Researcher: The target is a BTB domain-containing protein from the grass family, Poaceae.

Target sequence: MSDLKVVLYGKDGVAVKMSVHKNILAENSTFFADKLSRQSSVSNIEVSDCEDAEIYVETVGLMYCSDVKQRLIKQSVPRVLRILKVCSC

Starting minibinder: MLLKEVLIEAFEEFIERGYIKPSKKKNGDKAFLRFSFKKDGKIFVIYVVDKDDLELSLEELVEKFIKALLKVDDKFENLEDEDNEVIIVIN

Modelled complex:
Amino acid sequence: MSDLKVVLYGKDGVAVKMSVHKNILAENSTFFADKLSRQSSVSNIEVSDCEDAEIYVETVGLMYCSDVKQRLIKQSVPRVLRILKVCSC
Amino acid sequence: MLLKEVLIEAFEEFIERGYIKPSKKKNGDKAFLRFSFKKDGKIFVIYVVDKDDLELSLEELVEKFIKALLKVDDKFENLEDEDNEVIIVIN
């Protein structure tokens, strides 16, 4: 059962909504770990100025996978760089 | 395990497989790390200033490569009038 909604806002005004799990995101992302530890009751996190929503969604999806390295090495160097940039913001 | 850590491992694998090719270059008193990889049928070559000229582990090479490329816009612009190569210099 999901306990968190993450909303991505792009420059085009498009909002992308994801129903996700706090424990999964906190285990995989220092950004979410920090955000969730400071606001334990939060149920909605908004990400403004999202330049690459497609890659952001893919990056969150990878947090749910057990074979992440194998999936990444099948990608191109440039695409994995796009994923890394999302993880670094 | 943080996703960022797995991404670093993937870049290490890219180097081990030869998809990213690191080397050291010197020009006079200045030292550079040189990284090359293919994108869209072209070879991208990144030079990163290497002030310390130290022997670097695979993990350290990946960290320098990633740090340099996080400073570059997603647009990789041609800097040379050479077929199939794009050269970028990071200070």

Nothing here is measured: all structures and effects on binding are computed.

What happens to predicted affinity when Lys30→Ile is introduced into the binder?

Modeller: It falls sharply. Lys30, in the binder's second strand, has no stable contact with the target, yet the isoleucine variant cannot be placed reliably. Contacts don't explain this; the binder's own fold may be affected.

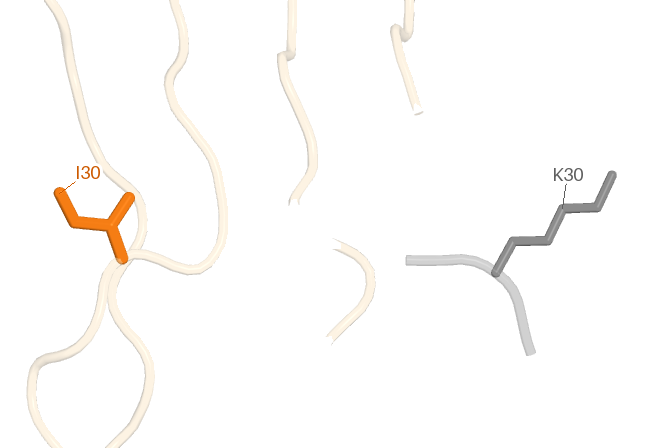
Lys30→Ile, with the variant overlaid on the earlier pose and the old side chain gray, the new one orange, and no target residue (blue in close-ups) near enough to draw. Only one of the repeated predictions is pictured each time, with dashes for its possible hydrogen bonds; the text counts only contacts that most of the models share.

Researcher: Is Val6→Ala expected to keep, gain or lose binding?

Modeller: It is likely to gain, and becomes the current lead. Both residues, in the binder's first helix, rest against the target's Val68 and Lys69. The binder's Glu9 gains a salt bridge to Lys69 and its Phe37 reaches the target's Leu81, while its Leu2 loses contacts. The smaller side chain may let the helix settle better.

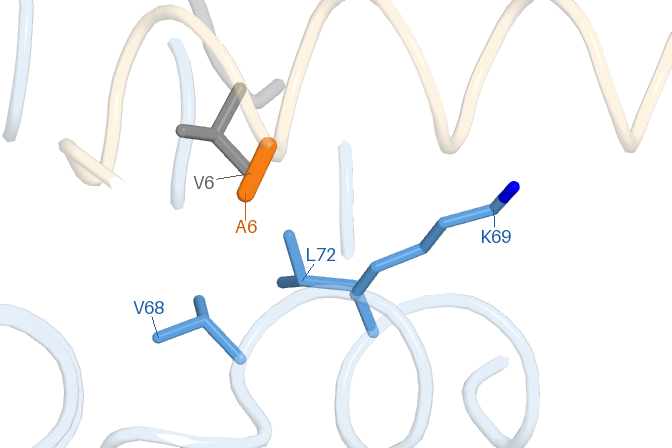
Val6→Ala beside the target's Val68, Lys69 and Leu72.

Researcher: Does Phe11→Leu with Tyr19→Glu reduce binding?

Modeller: No, predicted binding increases, and both substitutions join the current lead. In the first helix, Phe11 lies against the target's Val80, Leu81 and Leu84, which leucine only grazes. Loop position 19 just brushes the target's Val77 either way. The binder's Arg17 gains a hydrogen bond to the target's Ile73 backbone, and its Asp73 replaces Asp74 in a salt bridge with the target's Lys85. The benefit may be indirect, and neither substitution can be credited alone.

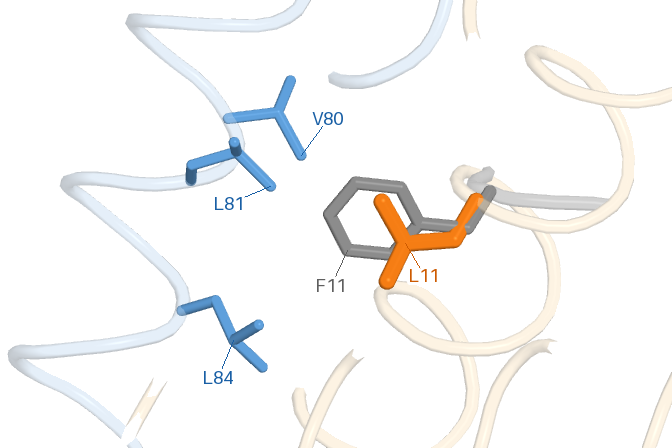
Phe11→Leu beside the target's Val80, Leu81 and Leu84.

Researcher: What happens with Lys38→Glu and Lys39→Leu?

Modeller: Predicted affinity falls, so the current lead stays. Both sit in the second strand near the target's Pro78, which position 38 skims and position 39 rests on, before and after. The contacts offer no explanation, though the shift toward negative charge could matter.

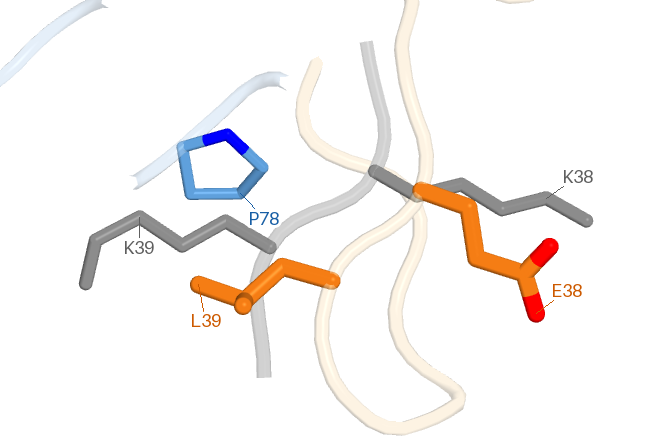
Lys38→Glu and Lys39→Leu beside the target's Pro78.

Researcher: Should Phe14→Ile with Lys39→Met keep, gain or lose binding?

Modeller: It is likely to lose. Phe14, in the first helix, spans the target's Ile73, Val77 and Val80, whereas isoleucine holds only Val80. Methionine preserves the contact with the target's Pro78. Reduced hydrophobic coverage is a plausible cause, but the substitutions are not separated.

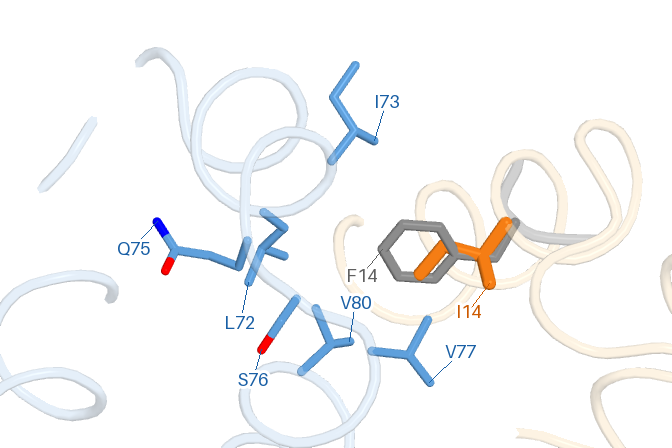
Phe14→Ile beside the target's Ile73, Val77, Val80 and their neighbours.

Researcher: Does Phe14→Leu alone reduce binding?

Modeller: Yes, it is predicted to. Leucine retains the target's Ile73 but gives up Val77 and Val80, and the binder's Arg17 loses its hydrogen bond. Hydrophobicity alone seems insufficient without the ring's breadth.

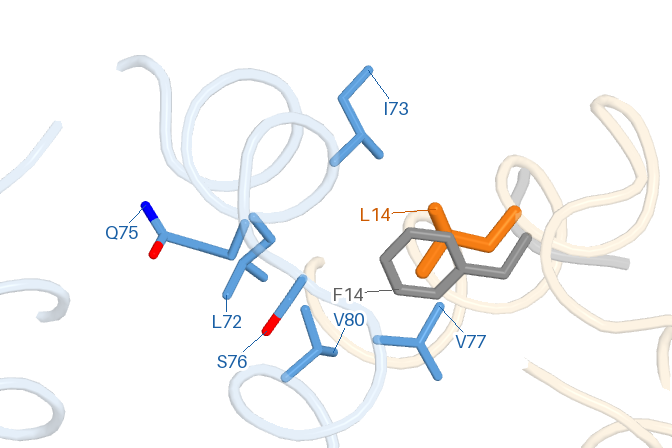
Phe14→Leu beside the target's Ile73, Val77, Val80 and their neighbours.

Researcher: How does affinity respond to Leu7→Lys?

Modeller: It drops steeply in the prediction. Leu7, in the first helix, nestles among the target's Leu72, Leu84 and Cys87. Lysine touches Ile83 and Leu84 and hydrogen-bonds to the Ile83 backbone, but that probably cannot repay burying a charge in an oily patch.

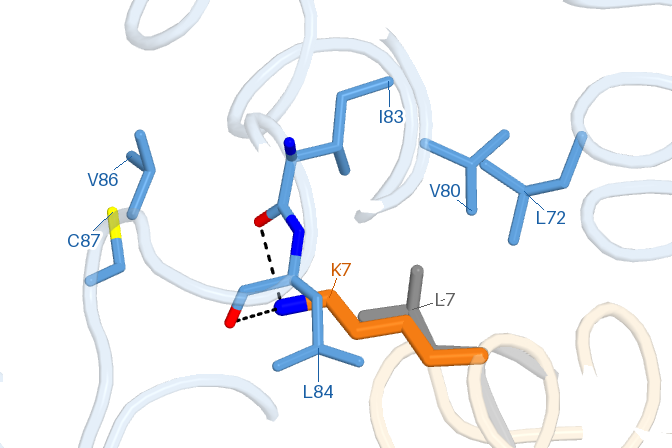
Leu7→Lys among the target's Leu72, Ile83, Leu84 and Cys87.

Researcher: What is expected of Leu2→Lys with Leu69→Val?

Modeller: Binding is likely to stay about the same, and the current lead stands. Loop position 2 remains at the fringe, near the target's Glu27 and Asn28. In the second helix, Val69 keeps Leu69's contact with the target's Leu81 but not with Lys85. The binder's Glu9 also loses its salt bridge, which therefore looks dispensable here.

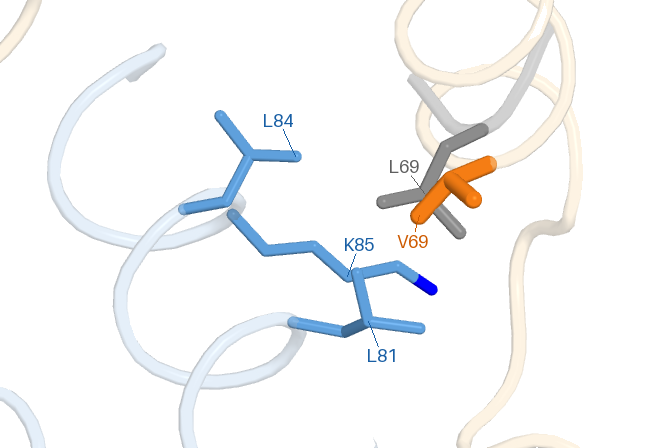
Leu69→Val beside the target's Leu81, Leu84 and Lys85.

Researcher: Does Phe65→Pro weaken binding?

Modeller: Yes, greatly, according to the prediction. Phe65, in the second helix, leans on the target's Leu81, while proline makes no lasting contact. The binder's Ile66 and Leu69 also let go of the target's Leu84 and Leu81, respectively. Proline lacks a backbone hydrogen-bond donor and probably distorts the helix.

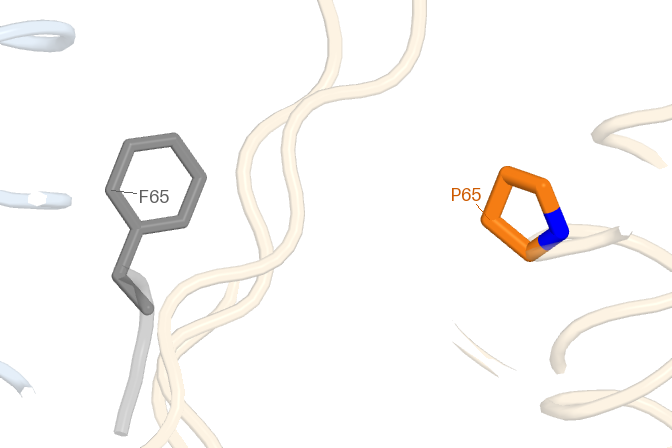
Phe65→Pro, with the old binder overlaid on the new pose and no target residue near enough to draw.

Researcher: What happens to affinity with Leu3→Phe and Leu70→Gln?

Modeller: It is predicted to fall. Leu3, in the first helix, touches the target's Thr59, Leu62, Met63 and Cys87, with a backbone hydrogen bond to Asn28. Phenylalanine keeps the packing and adds Val68, but loses that bond. In the second helix, Gln70 retains Leu70's contact with the target's Ser88 and drops Lys85. Either loss could be responsible.

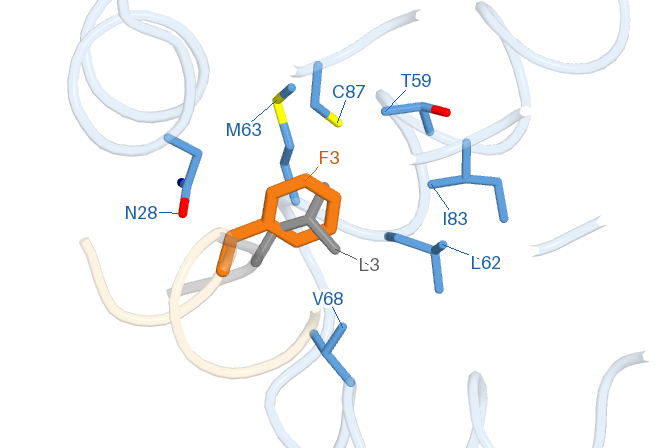
Leu3→Phe among the target's Asn28, Thr59, Leu62, Met63, Val68 and Cys87.

Researcher: Is Phe14→Asn expected to keep, gain or lose binding?

Modeller: It is likely to lose. Asparagine reaches only the target's Val77, giving up Ile73 and Val80. A small polar amide seems a poor cover for this hydrophobic surface.

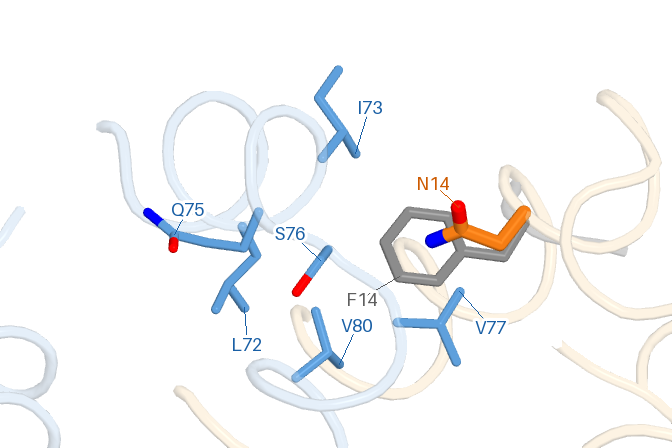
Phe14→Asn beside the target's Ile73, Val77, Val80 and their neighbours.

Researcher: Does Phe37→Met with Leu70→Met reduce binding?

Modeller: Yes, the predicted reduction is large. From the second strand, Phe37 bridges the target's Val77 and Leu81; methionine meets Pro78 instead. Met70 holds neither of the target's Lys85 and Ser88, and the binder's Phe65 loses its contact too. Flexible methionines may fit less snugly, though the share of each is unknown.

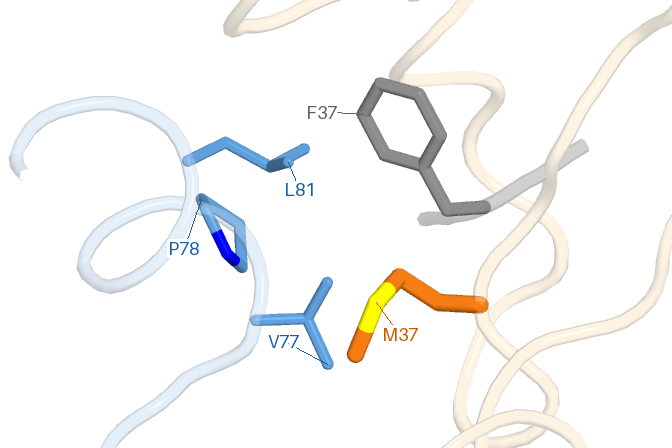
Phe37→Met beside the target's Val77, Pro78 and Leu81.

Researcher: What does Leu7→Tyr do to affinity?

Modeller: Predicted affinity falls. Tyrosine keeps the target's Leu84 and Cys87 but loses Leu72, and the binder's Leu3 comes away from the target's Thr59 and Leu62. The bulkier ring may displace the start of the helix.

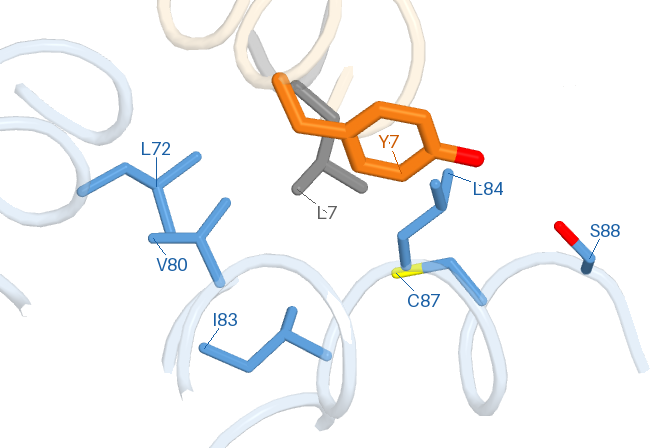
Leu7→Tyr among the target's Leu72, Leu84, Cys87 and their neighbours.

Researcher: Should Glu9→Ala with Leu69→Arg keep, gain or lose binding?

Modeller: It is likely to lose heavily. In the first helix, Ala9 still touches the target's Lys69 but cannot form a salt bridge. The binder's Arg69 abandons the target's Leu81 and Lys85. A positive charge would suit neither, and the bridge has disappeared before without apparent cost, so arginine is the likelier cause, though it is not isolated.

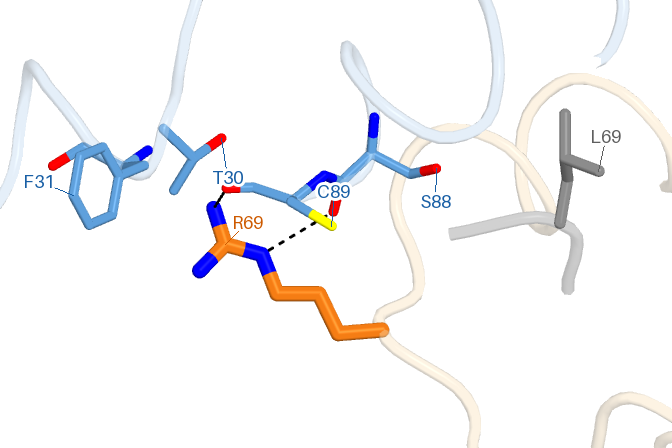
Leu69→Arg, with the old binder overlaid on the new pose and the target's Thr30, Phe31, Ser88 and Cys89 drawn.

Researcher: Does Glu19→Gln reduce binding?

Modeller: No, predicted binding holds, and the current lead keeps Glu19. Both residues only skirt the target's Val77, so the charge at this loop position appears unimportant.

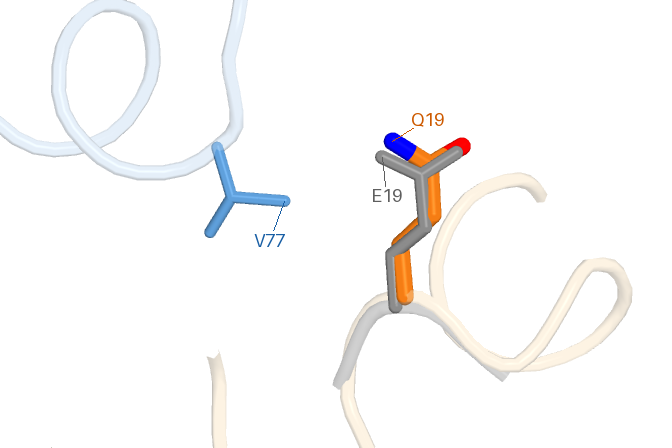
Glu19→Gln near the target's Val77.

Researcher: What happens with Leu2→Ser and Leu7→Trp?

Modeller: Predicted affinity falls sharply. Serine loses position 2's already faint contact. Tryptophan keeps Leu7's partners and adds the target's Ile83, but the binder's Leu3 loses the target's Thr59 and its hydrogen bond to Asn28. As with tyrosine, crowding is plausible, although serine may contribute.

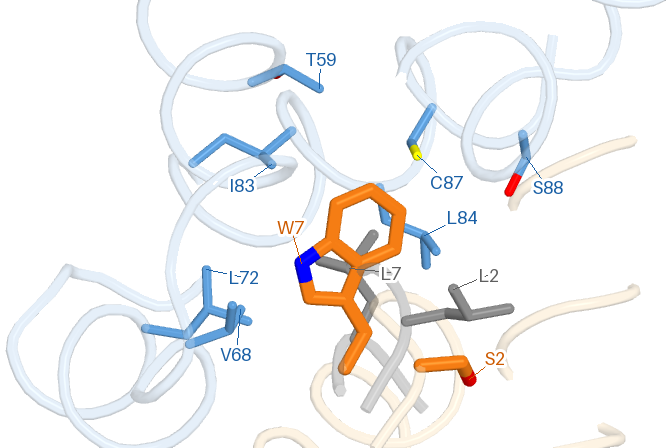
Leu2→Ser and Leu7→Trp, with the target's Leu72, Ile83, Leu84, Cys87 and their neighbours.

Researcher: What is expected of Leu7→Phe with Phe14→Ile?

Modeller: It is likely to lose a great deal of binding. Phe7 adds the target's Val80 and Ile83, but Ile14 loses Ile73 and only grazes Val77 and Val80. The binder's Leu3 again leaves the target's Thr59. A ring at position 7 apparently cannot make up for the one removed at 14, and may itself do harm.

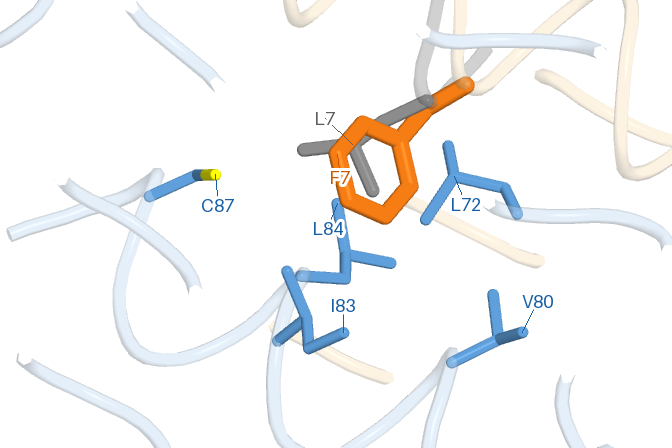
Leu7→Phe among the target's Leu72, Val80, Ile83, Leu84 and Cys87.

Researcher: Does Glu9→Ile with Phe14→Tyr reduce binding?

Modeller: Yes, it is predicted to. Ile9 touches the target's Lys69 without the salt bridge. Tyr14 keeps the target's Val77 and Val80 and hydrogen-bonds to the backbones of Leu72 and Gln75, but loses Ile73. The new bonds may not repay stripping water from the hydroxyl, though either substitution could account for the loss.

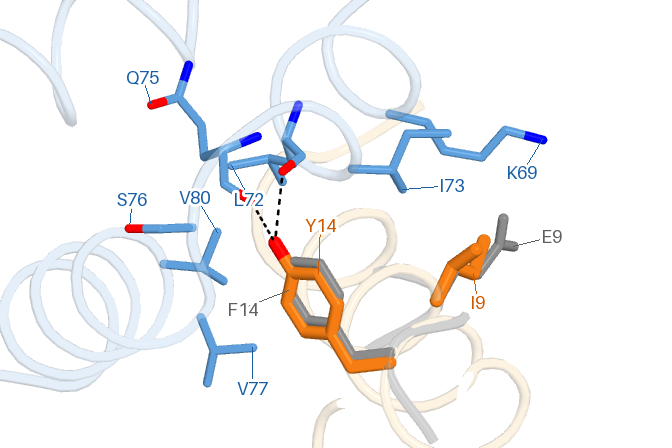
Glu9→Ile and Phe14→Tyr, with the target's Lys69, Leu72, Ile73, Gln75, Val77 and Val80.

Researcher: Which design is best overall?

Modeller: The one carrying Val6→Ala, Phe11→Leu and Tyr19→Glu. It is predicted to bind far better than the starting design, with a confidently modelled interface.

Final sequence: MLLKEALIEALEEFIERGEIKPSKKKNGDKAFLRFSFKKDGKIFVIYVVDKDDLELSLEELVEKFIKALLKVDDKFENLEDEDNEVIIVIN

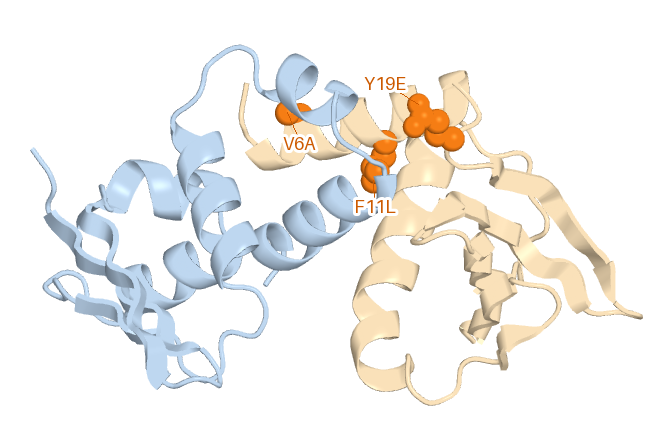
The whole final complex, with the target pale blue, the binder pale orange and the side chains that differ from the start as orange spheres.

Researcher: What does this target want from a binder?

Modeller: The predictions favor closely fitted hydrophobic side chains. On the binder's first helix, that means Leu3 against the target's Thr59, Leu62 and Met63, a small residue at 6, Leu7 among the target's Leu72, Leu84 and Cys87, and Phe14 across its Ile73, Val77 and Val80. The binder's Phe37, Phe65 and a leucine or valine at 69 cover the target's Leu81, with the binder's Ile66 and Leu70 alongside.

At the rim, the binder's Glu9 and Asp73 pair with the target's Lys69 and Lys85, though the Glu9 bridge seems optional. Binder positions 2 and 19 tolerate some change.

Within the binder, the predictions argue against charge or rings at 7, smaller residues at 14, proline at 65 and isoleucine at 30. More tentatively, because they came in paired substitutions, they disfavor arginine at 69 and replacing Leu3, Phe37, Lys39 or Leu70.